Changing an antibody Fv against a Streptomyces YrhB domain

The target is a YrhB domain-containing protein from Streptomyces.

Target sequence: MISKNEALVAARSFVTASLGDQQYTIVMLPEESYERRLCWVVRFDTQESIDSGDPWKGPLTRVVVVPKDGSDVHYPPSPLPLDRYLDMVERGEWPPARNR

Starting binder, with VH and VL each numbered sequentially: VH: QVQLLESGGKLVKPGGSLRLSCAASGFTGDNPIMIWIRQAPGKGLEWISYISPGGDNIIYADSLMGRFTISRDNAKNSLYLQMNSLRTEDTAVYYCARQEVKRQSDGNLRKEPLHWGQGTLVTVSS VL: DIVMTQSPLSLPVTPGEPASISCRSSQSLLSSNGNTYLEWYLQKPGQSPQLLIYLLFIRESGVPDRFSGSGSGTDFTLKISRVEAEDAGVYYCMQYVDATFTFGGGTKVEIK

Every structure and binding outcome here comes from computed models of the complex, not from measurement.

Variant 1. What is the verdict on VH Leu109→Met, VL Ser31→Gly and VL Tyr37→Leu: tighter, looser or the same binding? Result: Predicted to be looser. In the starting design, our reference, VH Leu109 in CDR-H3 rests against target Leu60 and Arg62 and shares a backbone hydrogen bond with Leu60. From CDR-L1, VL Tyr37 presses on the same leucine and VL Ser31 grazes it. The variant has no reliable pose, so its new contacts are unknown. All three changes surround target Leu60 and may disturb its fit, but none can be singled out.

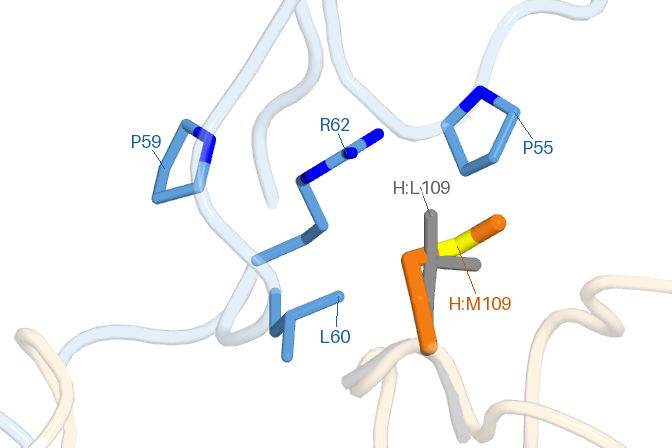
VH Leu109→Met near target Pro55, Pro59, Leu60 and Arg62, with the old side chain in gray, the new one in orange and target residues in blue. Throughout, dashed lines are the polar contacts of just the one model drawn; some don't hold up in repeat predictions, and the text doesn't count them.

Variant 2. Do VH Arg103→His and VL Val97→Phe strengthen binding to the target? Result: No, predicted binding gets weaker. In the reference, VH Arg103 in CDR-H3 forms a salt bridge with target Asp45, though it also lies near the like charge of target Arg62. VL Val97 in CDR-L3 only brushes target Trp56. Histidine is shorter than arginine and mostly neutral, while phenylalanine needs more room than valine. Either could matter, and the modelled complex is too uncertain to say which.

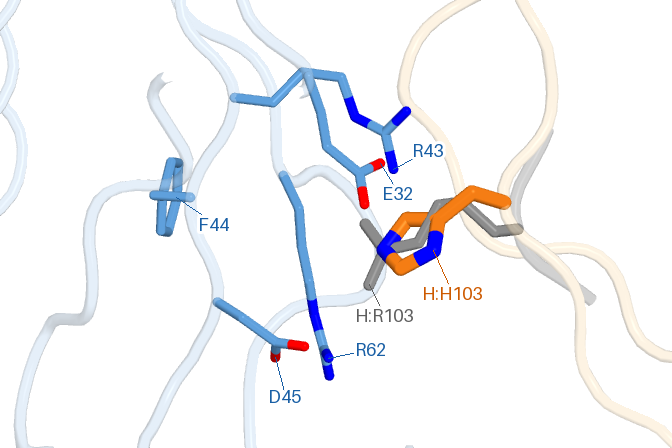
VH Arg103→His with target Arg43, Asp45 and Arg62 among the residues drawn.

Variant 3. What do VH Ile33→Phe, VL Tyr37→Lys and VL Val97→Asp do to affinity for the target? Result: They lower predicted affinity. In the reference, VH Ile33 in CDR-H1 lies against target Trp56, with VL Val97 at the edge of that ring and VL Tyr37 on target Leu60. No dependable binding mode emerges for the variant. Putting two charges beside these greasy target side chains is a plausible cost, although the bulkier phenylalanine may contribute too.

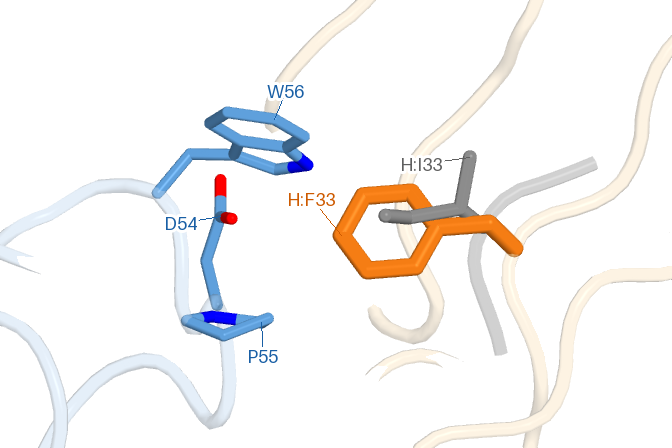
VH Ile33→Phe beside target Asp54, Pro55 and Trp56, with the variant overlaid on the reference pose.

Variant 4. Does the variant with VH Ser52→Pro, VL Ser31→Asp and VL Asp98→Lys bind less well than the reference? Result: Yes, less well in the prediction. The original residues make only glancing contacts: VH Ser52 in CDR-H2 with target Asp54, VL Ser31 with target Leu60, and VL Asp98 in CDR-L3 with target Trp56. Such light contacts do little to explain why the variant cannot be placed with confidence. Proline may strain its loop, or the altered charges may suit the surroundings poorly.

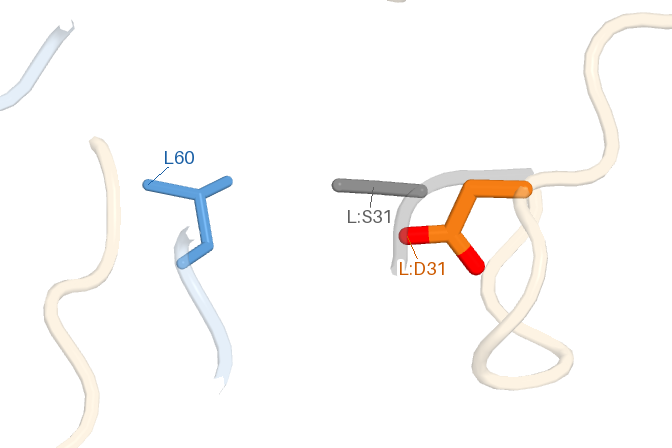
VL Ser31→Asp near target Leu60, with the variant superimposed on the reference pose.

Variant 5. Is binding tighter, looser or the same with VH Gly107→Asp? Result: Looser, as modelled. VH Gly107 sits in CDR-H3, just within reach of target Arg43 and Arg62. An aspartate might seem a natural partner for those arginines, yet the variant finds no convincing pose. Glycine can adopt backbone angles that are difficult for other residues, so this loop may depend on that freedom more than it gains from a charge.

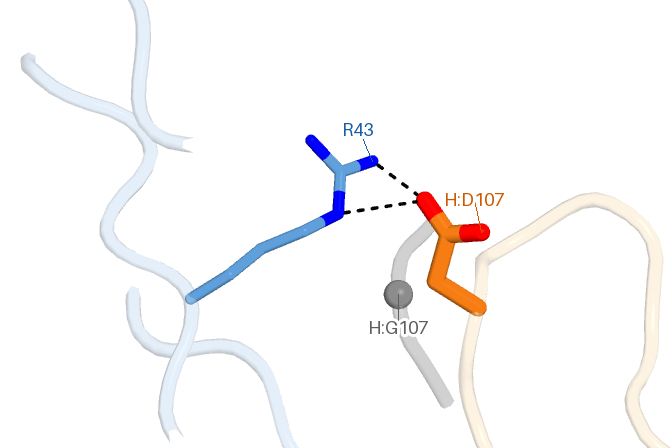
VH Gly107→Asp next to target Arg43.

Variant 6. Does VH Leu109→Ile strengthen the binder's hold on the target? Result: No, the computed binding is weaker. Leucine here touches target Leu60 and Arg62 while its backbone hydrogen-bonds to that of Leu60. With isoleucine, the placement on the target becomes uncertain. The two are equal in size and both hydrophobic, so shape is the likely issue: isoleucine branches right beside the backbone, where it could upset that pairing.

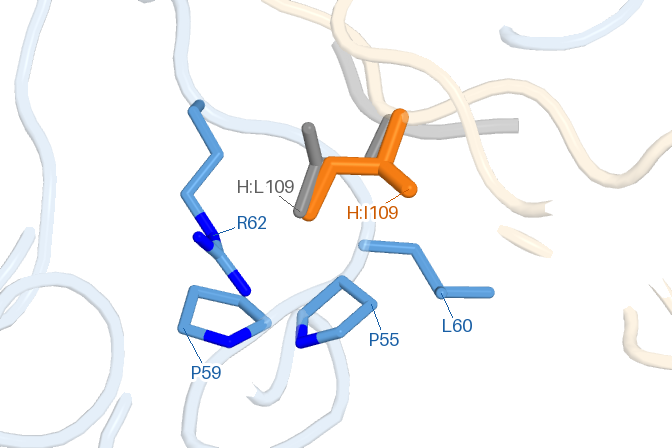
VH Leu109→Ile among target Pro55, Pro59, Leu60 and Arg62.

Variant 7. What does VH Asn108→Trp do to affinity? Result: It lowers it, according to the prediction. In the reference, this CDR-H3 asparagine nestles against target Thr61 and hydrogen-bonds to the backbone of target Arg62 and Val63. The tryptophan variant gives no trustworthy pose. A small polar side chain suits exposed backbone, and a large rigid ring probably struggles to fit or to reproduce those bonds.

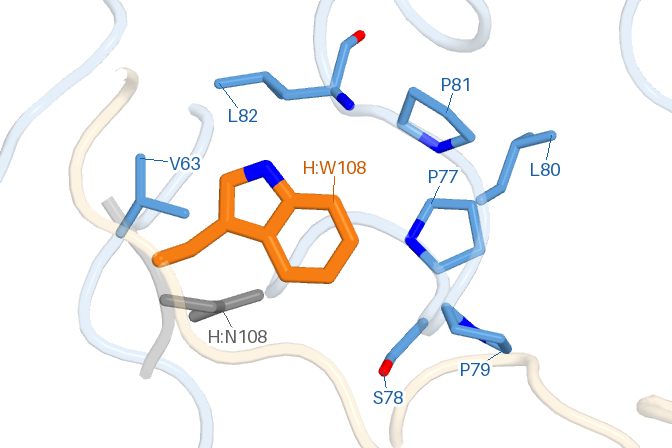
VH Asn108→Trp with target Val63 and the stretch from Pro77 to Leu82.

Variant 8. With VH Ile33→Leu and VL Asn33→Tyr, does the binder bind less well than the reference? Result: Yes, it is expected to bind less well. In the reference, VH Ile33 contacts target Trp56. VL Asn33 in CDR-L1 leans on target Leu60, and its backbone hydrogen-bonds to target Thr61. The variant's pose is unresolved. Tyrosine is the larger departure and might crowd that approach, but this pair of changes cannot separate the two effects.

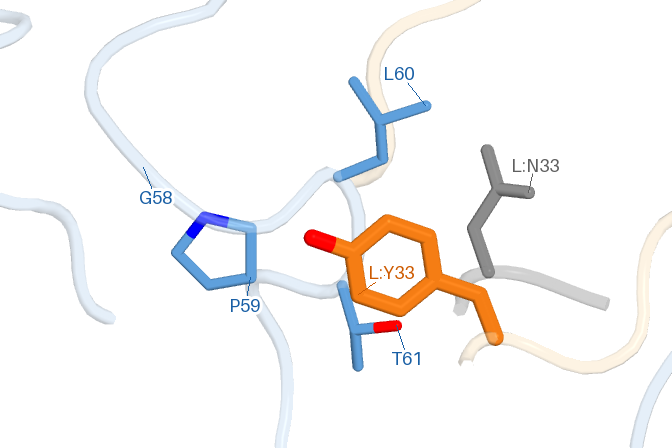
VL Asn33→Tyr near target Gly58, Pro59, Leu60 and Thr61, with the variant overlaid on the reference pose.

Variant 9. What is the verdict on VH Asp56→Asn with VL Tyr37→Leu: tighter, looser or the same? Result: The model says looser. VH Asp56 in CDR-H2 normally makes a salt bridge with target Lys57, which neutral asparagine cannot do. Leucine, meanwhile, offers less reach than VL Tyr37 for covering target Leu60. Either loss could account for the result, and there is no firm pose to inspect.

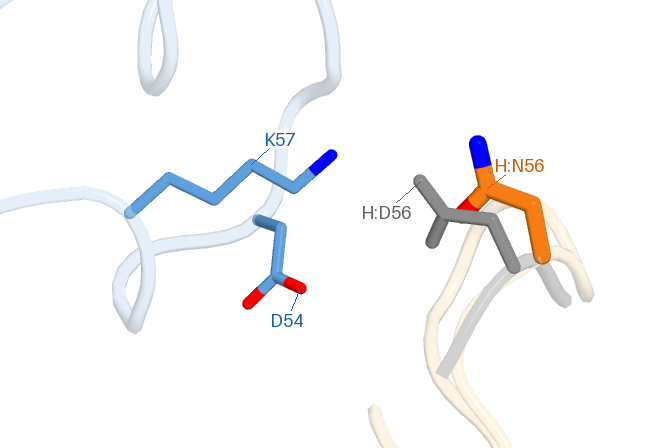
VH Asp56→Asn near target Asp54 and Lys57, with the variant superimposed on the reference pose.

Variant 10. Do VH Ile33→Tyr, VH Val101→Tyr and VL Asn33→Asp strengthen binding? Result: No, binding is predicted to weaken. In the reference, VH Ile33 and the CDR-H3 residue VH Val101 meet neighbouring target residues, Trp56 and Pro55 respectively, while VL Asn33 sits by target Leu60 and Thr61. The variant does not settle into a credible complex. Two tyrosines may overfill the space around one target loop, and the aspartate brings a charge close to a leucine.

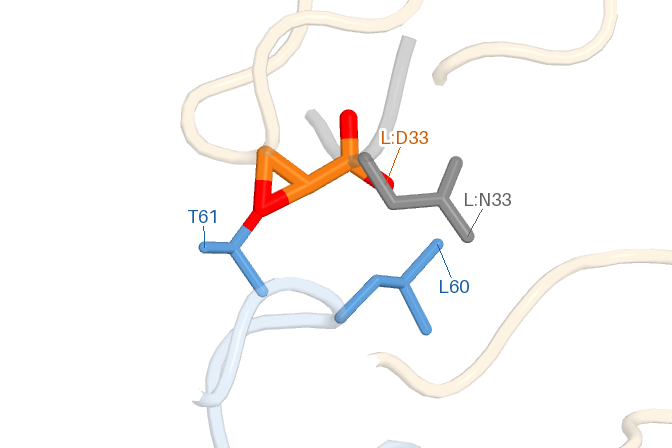
VL Asn33→Asp beside target Leu60 and Thr61.

Variant 11. How do VH Asp56→Glu and VH Asn108→Phe affect affinity? Result: They reduce the computed affinity. Glutamate keeps the charge that pairs with target Lys57, though on a longer arm. Phenylalanine has no polar side-chain atoms to replace asparagine's bonds to the backbone of target Arg62 and Val63. The pose is again doubtful. The outcome with tryptophan alone at VH 108 makes the ring the likelier cause, without clearing the glutamate.

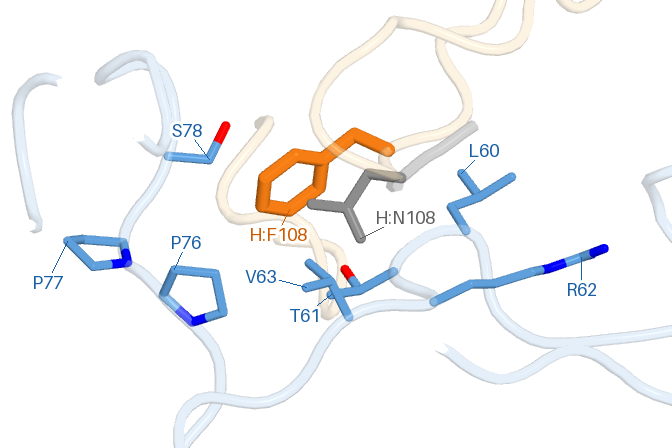
VH Asn108→Phe with target Leu60 to Val63 and Pro76 to Ser78.

Variant 12. Does the variant with VH Asn31→Tyr, VH Ile33→Leu and VL Ser32→Ile bind less well than the reference? Result: No, it is predicted to bind better. VH Asn31 in CDR-H1 had no consistent target contact, whereas tyrosine just reaches target Gly53 and Trp56. VH Leu33 stays on Trp56, as isoleucine did. In CDR-L1, VL Ile32 skims target Ser18 and Tyr75 in place of serine's backbone hydrogen bond to target Thr61. Elsewhere, VH Gln99 gains contact with target Trp56 and VH Asn108 with target Val63, while VL Asn33 leaves target Leu60. Fuller coverage of Trp56 may explain the gain, but the three changes share the credit. VH Leu33 was also in variant 8, so its partners or their absence evidently matter. All three changes carry forward into the new reference.

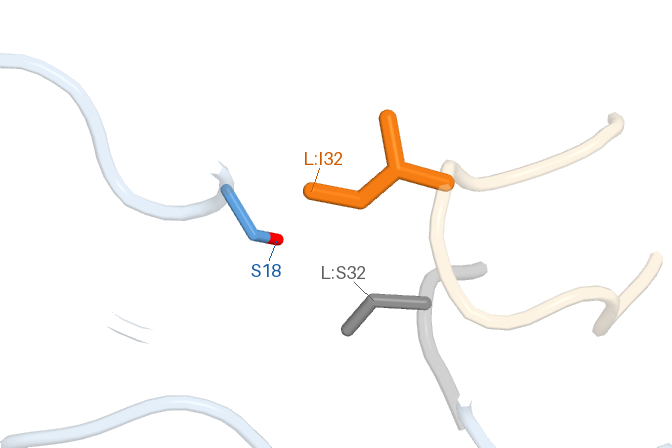
VL Ser32→Ile near target Ser18, with the earlier binder overlaid on the variant's pose.

Variant 13. Tighter, looser or the same: what is the verdict on VH Leu109→Trp? Result: Tighter, by prediction. Leucine in the current reference contacts target Pro55, Leu60 and Arg62. Tryptophan keeps all three, along with the backbone hydrogen bond to Leu60. VH Tyr31 now also rests on target Asp54, and VH Val101 on target Leu60. VH Arg103 loses its salt bridge to target Asp45 but also escapes the like charge of target Arg62. The broad ring probably fills this site more completely, and unlike isoleucine it does not branch beside the backbone. This variant becomes the reference.

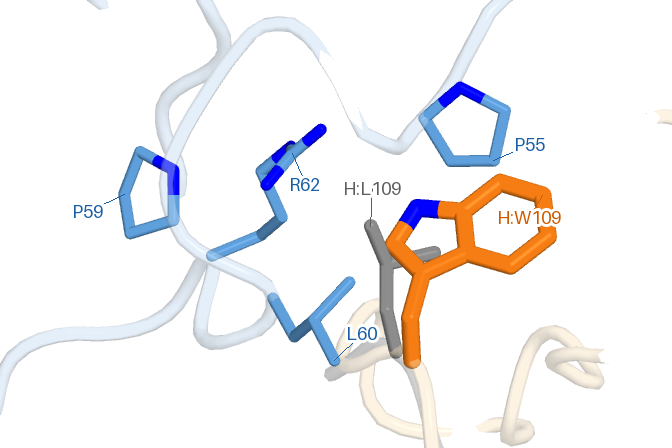
VH Leu109→Trp among target Pro55, Pro59, Leu60 and Arg62.

Variant 14. Do VH Val101→Leu and VH Asn108→Ser strengthen binding? Result: Yes, they strengthen it in the model. Leucine meets the same target residues as valine, Pro55, Trp56 and Leu60, and its extra carbon may make a snugger fit. Serine still lies against target Thr61 and hydrogen-bonds to the backbone of target Arg62. It gives up asparagine's hydrogen bond to Thr61 and both its packing and its bond with target Val63, which VH Asp106 now touches. A smaller residue may let CDR-H3 settle better despite those losses, though neither change is tested alone. Both join the reference.

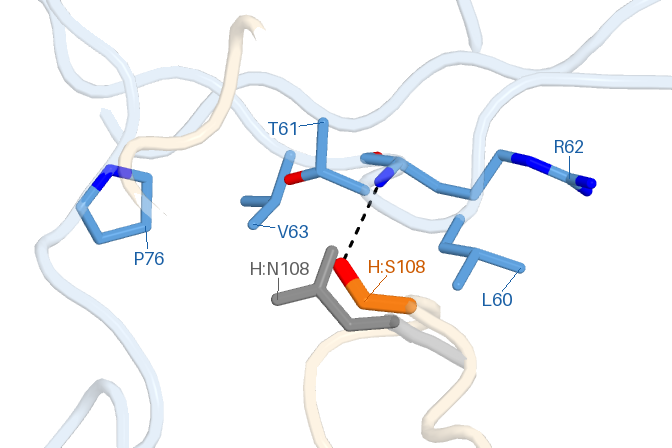
VH Asn108→Ser near target Leu60, Thr61, Arg62, Val63 and Pro76.

Variant 15. What does VH Gln104→Glu do to affinity? Result: It leaves predicted affinity about unchanged. Neither glutamine nor glutamate at this CDR-H3 position makes a lasting contact with the target, so the added charge presumably has little to act on. The reference keeps its glutamine.

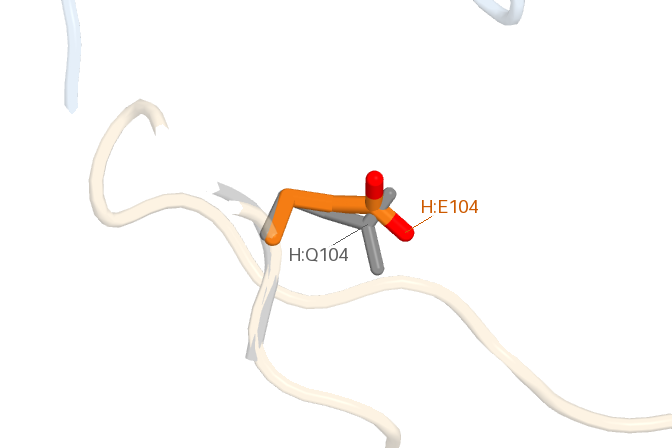
VH Gln104→Glu, with no target residue close enough to be drawn.

The best design overall is variant 14, which is predicted to bind far better than the start and has a confidently modelled interface. It carries VH Asn31→Tyr, Ile33→Leu, Val101→Leu, Asn108→Ser and Leu109→Trp, plus VL Ser32→Ile.

Final sequence: VH: QVQLLESGGKLVKPGGSLRLSCAASGFTGDYPLMIWIRQAPGKGLEWISYISPGGDNIIYADSLMGRFTISRDNAKNSLYLQMNSLRTEDTAVYYCARQELKRQSDGSWRKEPLHWGQGTLVTVSS VL: DIVMTQSPLSLPVTPGEPASISCRSSQSLLSINGNTYLEWYLQKPGQSPQLLIYLLFIRESGVPDRFSGSGSGTDFTLKISRVEAEDAGVYYCMQYVDATFTFGGGTKVEIK

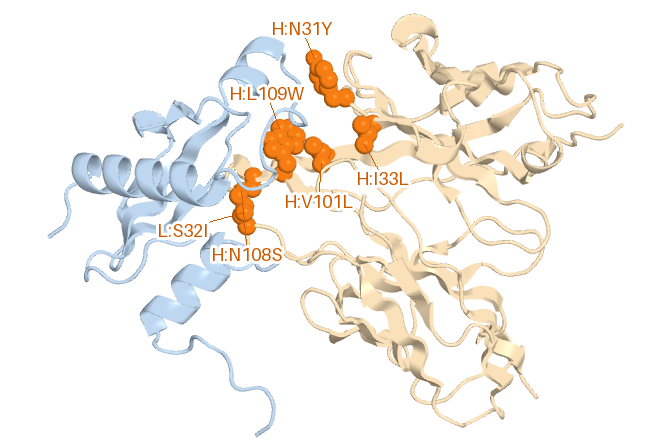
The whole final complex, with the target in pale blue, the binder in pale orange and the side chains that differ from the start as orange spheres.

So what does this target want? The predictions favor nonpolar coverage of its loop residues Pro55, Trp56 and Leu60. Tryptophan at VH 109 has the clearest support, as the only change that helps on its own. Leucines at VH 33 and 101 and tyrosine at VH 31 add to that cover, though each arrives with other changes. VH Pro53, Gln99 and Lys111 also flank target Trp56.

Along target Thr61 to Val63, the models favor a small polar residue at VH 108, next to glycine at VH 107 and the backbone bond from VH 109 to target Leu60. VH Asp106 contacts target Arg43, Val63 and Leu82. VH Asp56 keeps its salt bridge to target Lys57, whereas the one from VH Arg103 to target Asp45 appears dispensable. On the light chain, VL Ile32 meets target Tyr75, VL Asn33 meets Thr61, VL Asn35 hydrogen-bonds to Ser78, and VL Phe57 and Ile58 lie on Pro79.

The predictions argue against aromatic bulk at VH 108, aspartate at VH 107 and isoleucine at VH 109. With less certainty, since these changes come only in combinations, they also discourage aromatic rings at VH 33 and 101, replacing VL Tyr37, and new charges beside target Trp56 or Leu60.